Student: The target is the pilus assembly protein HicB, possibly just one domain of it: MEIKNMTVAIEKDTDGSYIAYNTDASPYTLIGRGDSVSKAKADFENSMSEVAQSEKERTGSVPHLLTHTPKYKFDLSSLFDYYTMLNVSAFARFVGINSTLMRQYKQGNTYISERQLSKIEEGIHRLGTEFTNLRLV

The starting binder is a nanobody, numbered sequentially along its chain rather than by an antibody scheme: EVQLQESGGGLVQAGGSLRLSCAASGSISRIFRMGWYRQAPGKQREVVAVIFSNGYSNYVDSVKGRFTISRDNAKNTVYLQMNSLKPEDTAVYYCNVNLIEGRGYEEWGKGTLVTVSS

Structure prediction before any mutation:
Amino acid sequence: MEIKNMTVAIEKDTDGSYIAYNTDASPYTLIGRGDSVSKAKADFENSMSEVAQSEKERTGSVPHLLTHTPKYKFDLSSLFDYYTMLNVSAFARFVGINSTLMRQYKQGNTYISERQLSKIEEGIHRLGTEFTNLRLV
Amino acid sequence: EVQLQESGGGLVQAGGSLRLSCAASGSISRIFRMGWYRQAPGKQREVVAVIFSNGYSNYVDSVKGRFTISRDNAKNTVYLQMNSLKPEDTAVYYCNVNLIEGRGYEEWGKGTLVTVSS
Repeated sequence: MEIKNMTVAIEKDTDGSYIAYNTDASPYTLIGRGDSVSKAKADFENSMSEVAQSEKERTGSVPHLLTHTPKYKFDLSSLFDYYTMLNVSAFARFVGINSTLMRQYKQGNTYISERQLSKIEEGIHRLGTEFTNLRLV
Repeated sequence: EVQLQESGGGLVQAGGSLRLSCAASGSISRIFRMGWYRQAPGKQREVVAVIFSNGYSNYVDSVKGRFTISRDNAKNTVYLQMNSLKPEDTAVYYCNVNLIEGRGYEEWGKGTLVTVSS
């Protein structure tokens, strides 16, 4: 018996905020927004709770999709679109991913595995730490 | 305001194919999600397929492998290629779009009838 959680994409929006929205083929269209990924997720999950309560009141039951933690995936194309100073090929080398594949990720043409997302996230965090510790004088 | 124009519905024999299209026009802000829904007589409207501005798509299980959704972002147009049609696919098909405004402003088309004869 297969149980499916809601799948949710997270994008860095052009105004610098984050938007979360479900990508599964379900009758629900949900959106969350926030000035951080964490807040966008929280807002999305609040929207899930509101719809779940409405469904319970109308039908007496709530679909699995609305009551279980979503599977979130960050849309990397939105990251490069917002942080235009990031050179795609140089960033790929920095995080340990093939440059051609990273360009495909930016274009949105290729699925990104959890393993590849972990490499990207670890690289992003390493860069952030290096910047935080950098002293120019 | 957004206007949706569906086309491509009609009568087809089982095993046949149809291609639906839906163009969005008017005061268009960013459309992040486009989709097709259908409603058979006496049944509730159901999702068929959805596609996002980043190219990701998803389908209800009953149409996987037979239907293909695609979009042309420059034309704000969504397509549904329906192959290997079955009488069970008979329904009014509705185009749906979601825009990035507030909590996801939504618009629906008026529907196009697809009839699959045995």

Where does it sit?

Tutor: On target strands carrying E11, D13, I19, Y21 and I31, and on the loop around T23 to T29. All structures and changes in binding here are computed, not measured.

Student: What does R33L do in the binder's CDR1?

Tutor: It makes binding less likely, by the model. The arginine only grazes target S26 and T29, and the mutant has no reliable pose, so the contacts leave the drop unexplained.

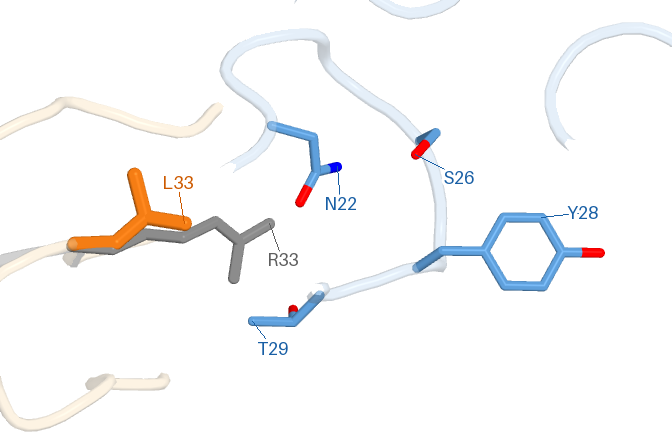
R33L overlaid on the earlier pose near target S26 and T29, with the old side chain gray, the new orange and target residues blue. In every panel, a dashed line is a polar contact in that particular model; the text follows the consensus of the predictions, so the two can differ.

Student: And F52L, in CDR2?

Tutor: The model rates it less likely to bind. Phenylalanine rests against target Y21, N22 and T23, whereas leucine yields no dependable pose. The broad ring may cover that stretch better.

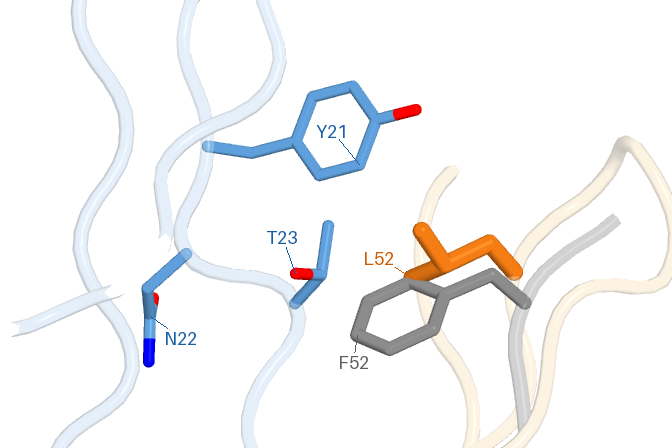
F52L beside target Y21, N22 and T23.

Student: What about N58V, also in CDR2?

Tutor: Predicted binding becomes less likely. Asparagine hydrogen-bonds to the backbone of target T23 and lies against D24 and A25. Valine's side chain cannot make that bond, which may be why no convincing pose emerges.

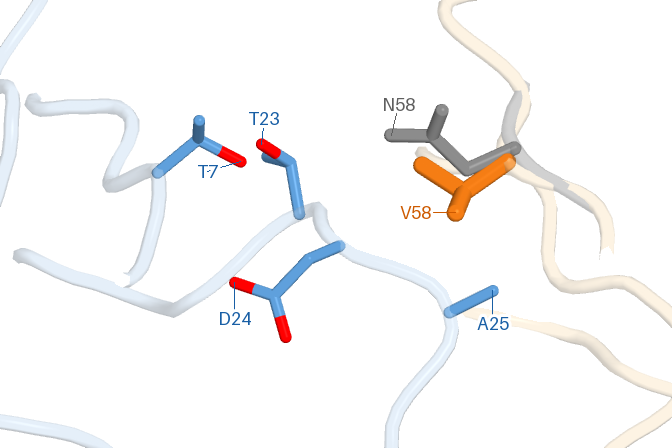
N58V overlaid on the earlier pose near target T23, D24 and A25.

Student: How does S53R in CDR2 fare?

Tutor: It is more likely to bind, by the model, and becomes the working design. Serine merely brushes target E11, while arginine forms salt bridges with E11 and D13. Its length and positive charge appear to suit this acidic patch.

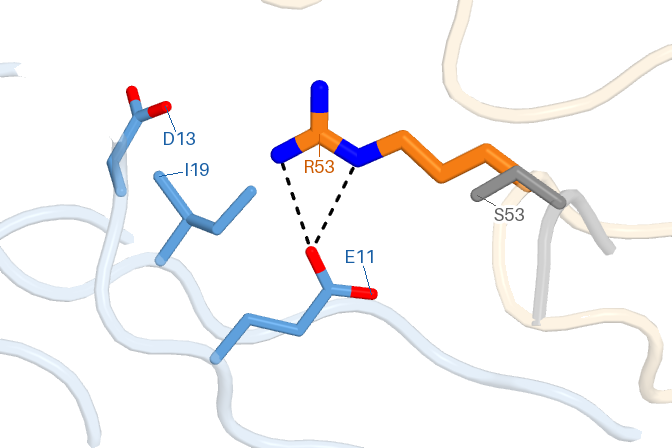
S53R near target E11, D13 and I19.

Student: Suppose F32W, V50K, N98T and R103T come together.

Tutor: The model finds that mutant much less likely to bind. Originally, F32 packs against target Y21 and I31, V50 skims D24, N98 meets T29, and R103 bonds with D43 and S47. No credible pose remains, and no single substitution can be blamed.

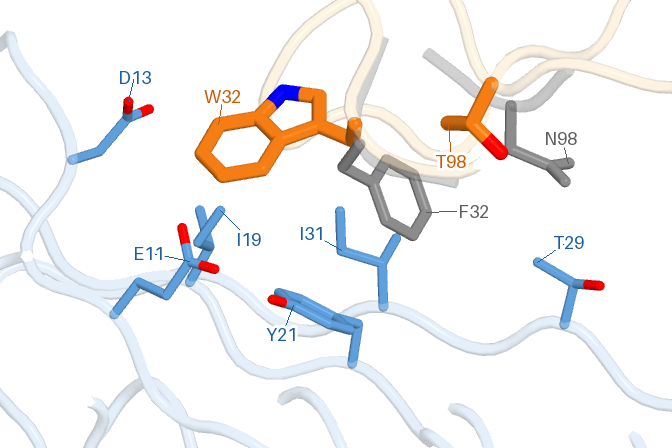
F32W and N98T overlaid on the earlier pose near target Y21, T29 and I31.

Student: And R103H alone, in CDR3?

Tutor: The predicted chance of binding is about unchanged. Histidine gives up the salt bridge to target D43 and the hydrogen bond to S47, only brushing I31. Those bonds seem dispensable, and the working design keeps arginine.

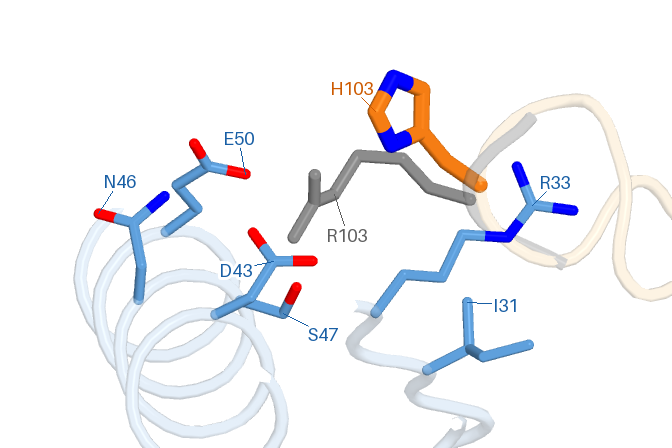
R103H near target I31, D43 and S47.

Student: What happens with F32Y in CDR1?

Tutor: Binding is more likely, by the model, so this is now the working design. Tyrosine keeps the ring's packing on target Y21 and I31 and adds a hydroxyl, while binder R33 loses a hydrogen bond to target T29. The contacts do not explain the gain.

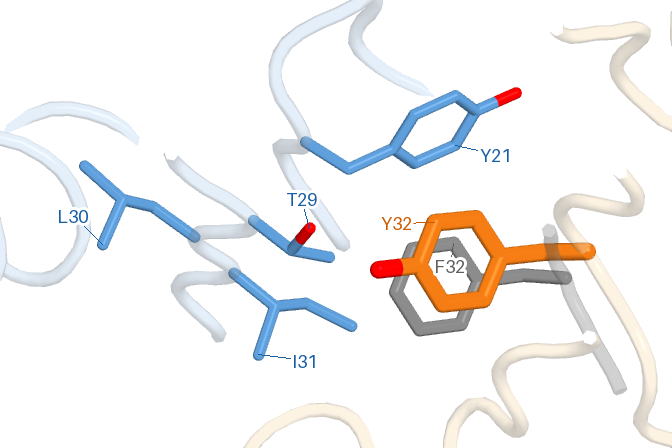
F32Y beside target Y21 and I31.

Student: What does F52T do on that background?

Tutor: It leaves the binder less likely to bind, by the model. Threonine holds target Y21 and T23 but loses N22, perhaps through its smaller size. Elsewhere, binder R53 picks up a salt bridge to target D13 and binder I100 meets target I31, without making up the difference.

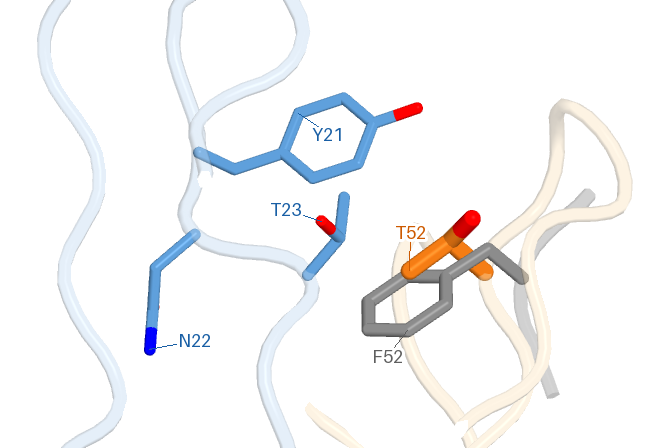
F52T beside target Y21, N22 and T23.

Student: And R103K?

Tutor: The model sees essentially no change. Lysine keeps the salt bridge to target D43 but drops the hydrogen bond to S47, again suggesting a tolerant position. Arginine stays.

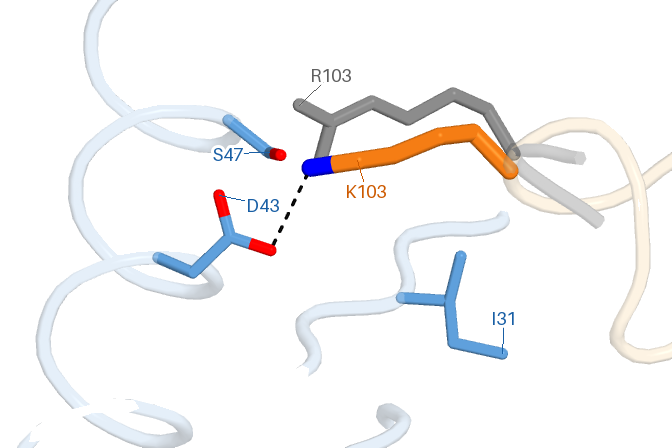
R103K near target D43 and S47.

Student: How about E101D, in CDR3?

Tutor: Binding is about as likely as before, by the model. Glutamate has no stable contact, and the shorter aspartate only grazes the target's R33, apparently too lightly to matter. It is not kept.

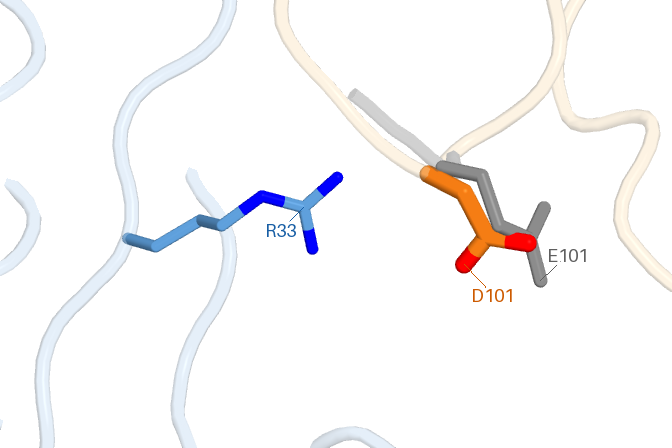
E101D near target R33.

Student: What of F52D, N54S, Y59G and R103S combined?

Tutor: Predicted binding is far less likely, with no trustworthy pose. Beforehand, F52 and R103 make their familiar contacts, N54 brushes target residues including Y21 and D75, and Y59 grazes A25. Trading a packed ring for a charge could be costly, but this mutant cannot isolate that.

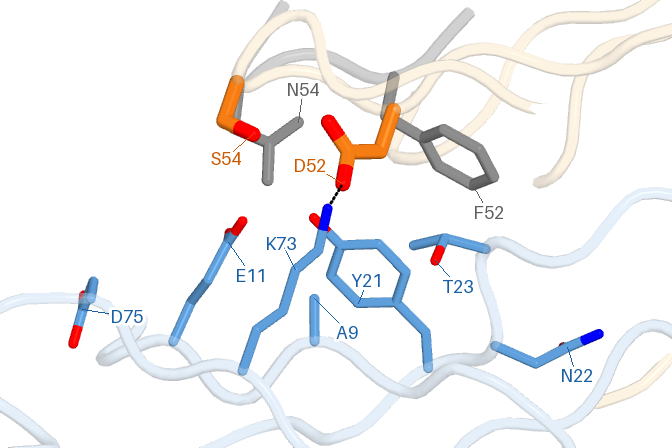
F52D and N54S near target Y21, N22, T23 and D75.

Student: And Y59V by itself, in CDR2?

Tutor: The model's verdict barely moves, so the working design stands. Either side chain just skims target A25. Binder R53 gains a salt bridge to target D13 and binder N54 a hydrogen bond to target Y21, while binder N58 loses target D24.

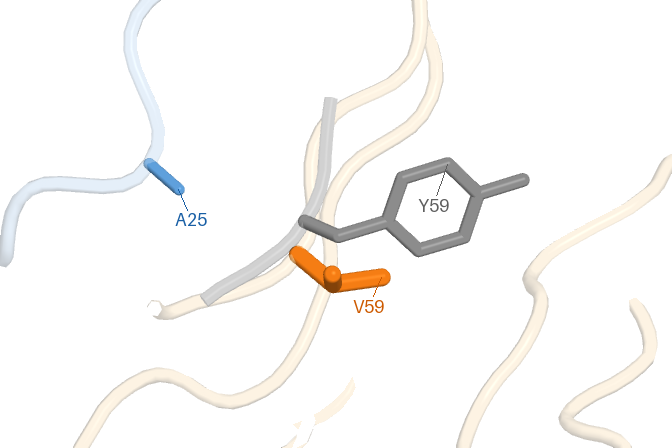
Y59V near target A25.

Student: What about F52L, N54L, Y56T and R103Y together?

Tutor: That mutant is much less likely to bind, by the model. It replaces the ring on target Y21 to T23, the light contacts of binder N54 and Y56, and the arginine paired with target D43. Without a reliable pose, their shares cannot be separated.

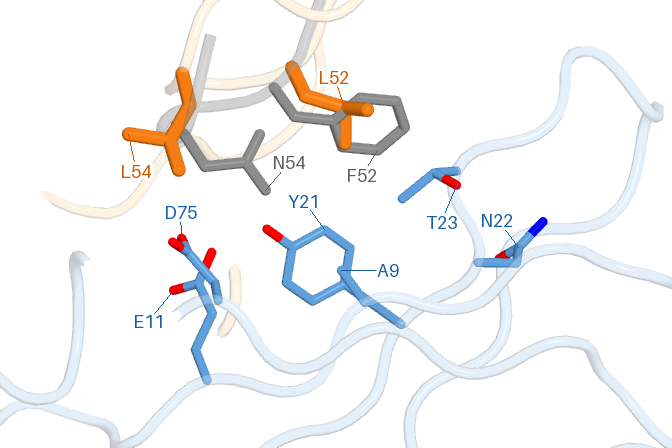
F52L and N54L near target Y21, N22, T23 and D75.

Student: How does N58R turn out?

Tutor: Binding becomes far less likely in the prediction. Arginine still lies against target D24 and A25, but the hydrogen bond to the T23 backbone is gone. Together with the valine result, that suggests this spot needs asparagine's short, polar side chain, even with an acidic residue nearby.

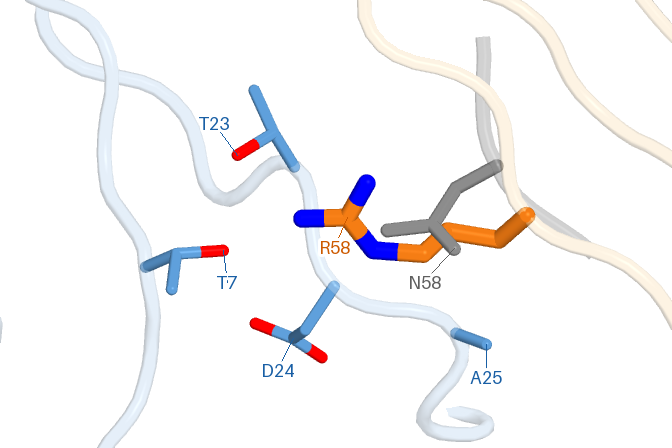
N58R near target T23, D24 and A25.

Student: And Y56G, in CDR2?

Tutor: The modelled likelihood of binding holds roughly steady. Tyrosine's faint contact with target T23 disappears, and the backbone of binder G102 gains a hydrogen bond to the target's R33. The ring seems to contribute little here, though the working design retains it.

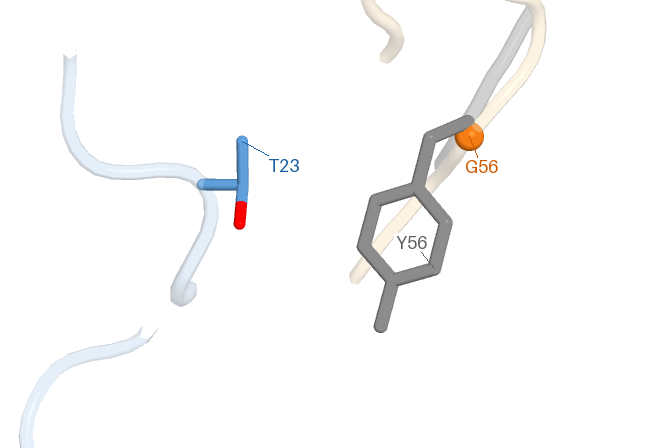
Y56G near target T23.

Student: What does F52L do with Y32 and R53 in place?

Tutor: It is again less likely to bind, by the model. This time there is a pose, with leucine on target Y21 and T23 but missing N22, just like threonine. That fits the idea that the ring covers more surface.

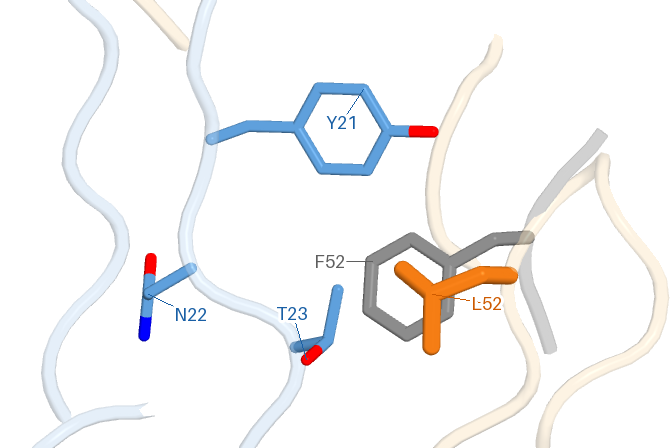
F52L beside target Y21, N22 and T23.

Student: Suppose M34S, F52T, L99F and Y105A are combined.

Tutor: The model makes this mutant more likely to bind, and it becomes the working design. Binder positions 34, 99 and 105 have no stable target contact before or after, and T52 again lacks target N22. However, binder V50 now packs on target A25, and binder N54 rests on target Y21 and forms a backbone hydrogen bond with it. Since F52T alone is unfavorable, the group may reposition the loops, but no one substitution can take the credit.

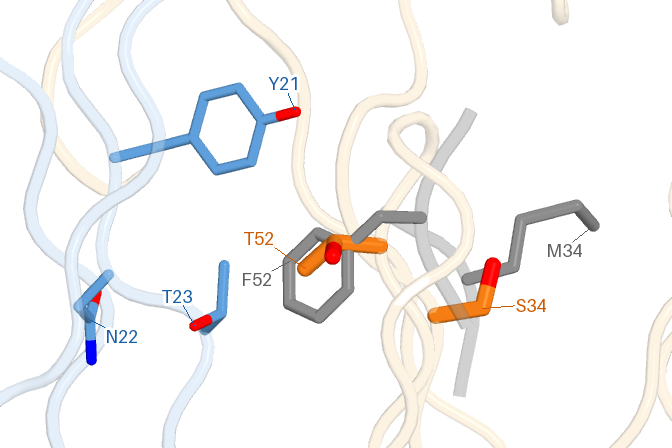
F52T and M34S, with target Y21, N22 and T23.

Student: And R53F?

Tutor: Binding is much less likely, by the model. Phenylalanine only grazes target E11 and cannot form arginine's salt bridges to E11 and D13. Binder N54 also loses target Y21, and binder I100 loses target I19, so the arginine may steady the wider interface.

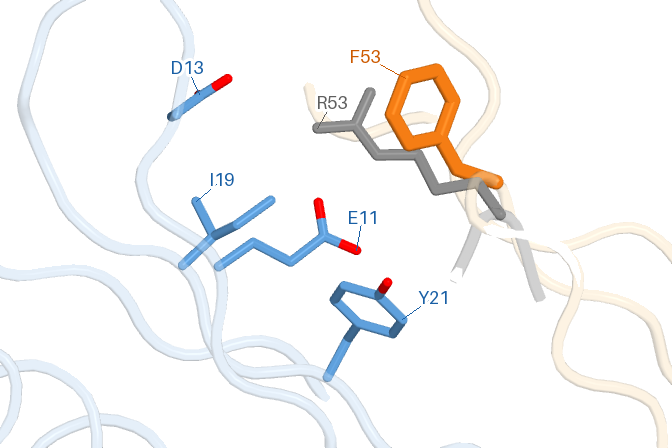
R53F near target E11, D13, I19 and Y21.

Student: Which design comes out best overall?

Tutor: The one carrying F32Y, M34S, F52T, S53R, L99F and Y105A: EVQLQESGGGLVQAGGSLRLSCAASGSISRIYRSGWYRQAPGKQREVVAVITRNGYSNYVDSVKGRFTISRDNAKNTVYLQMNSLKPEDTAVYYCNVNFIEGRGAEEWGKGTLVTVSS

By the model, it is far more likely to bind than the starting nanobody, though its predicted interface is only moderately confident.

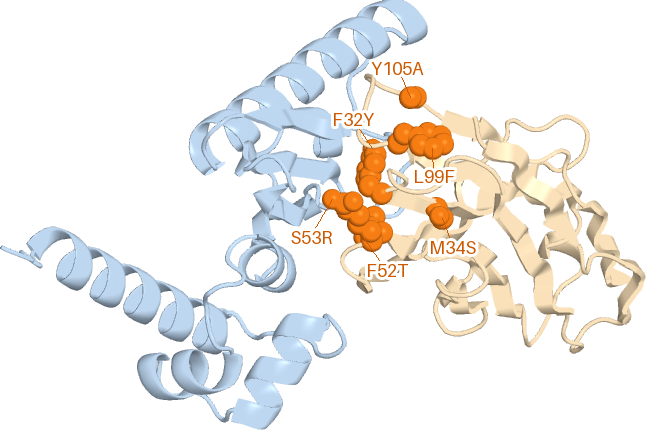
The final complex, with the target pale blue, the binder pale orange and the side chains that differ from the start as orange spheres.

Student: So what does this target want from a binder?

Tutor: The predictions favor arginine at binder position 53, facing the acidic target pair E11 and D13, and asparagine at 58, bonded to the target's T23 backbone. They favor tyrosine at 32 against target Y21 and I31, with binder N54 on target Y21 and binder I100 on target I19 and I31 completing the modelled packing. At 52, phenylalanine beats the smaller residues tried singly, and threonine is favored only alongside M34S, L99F and Y105A. Binder positions 56, 59, 101 and 103 tolerate the single substitutions tried. The predictions argue against leucine at binder position 33, phenylalanine at 53, and valine or arginine at 58.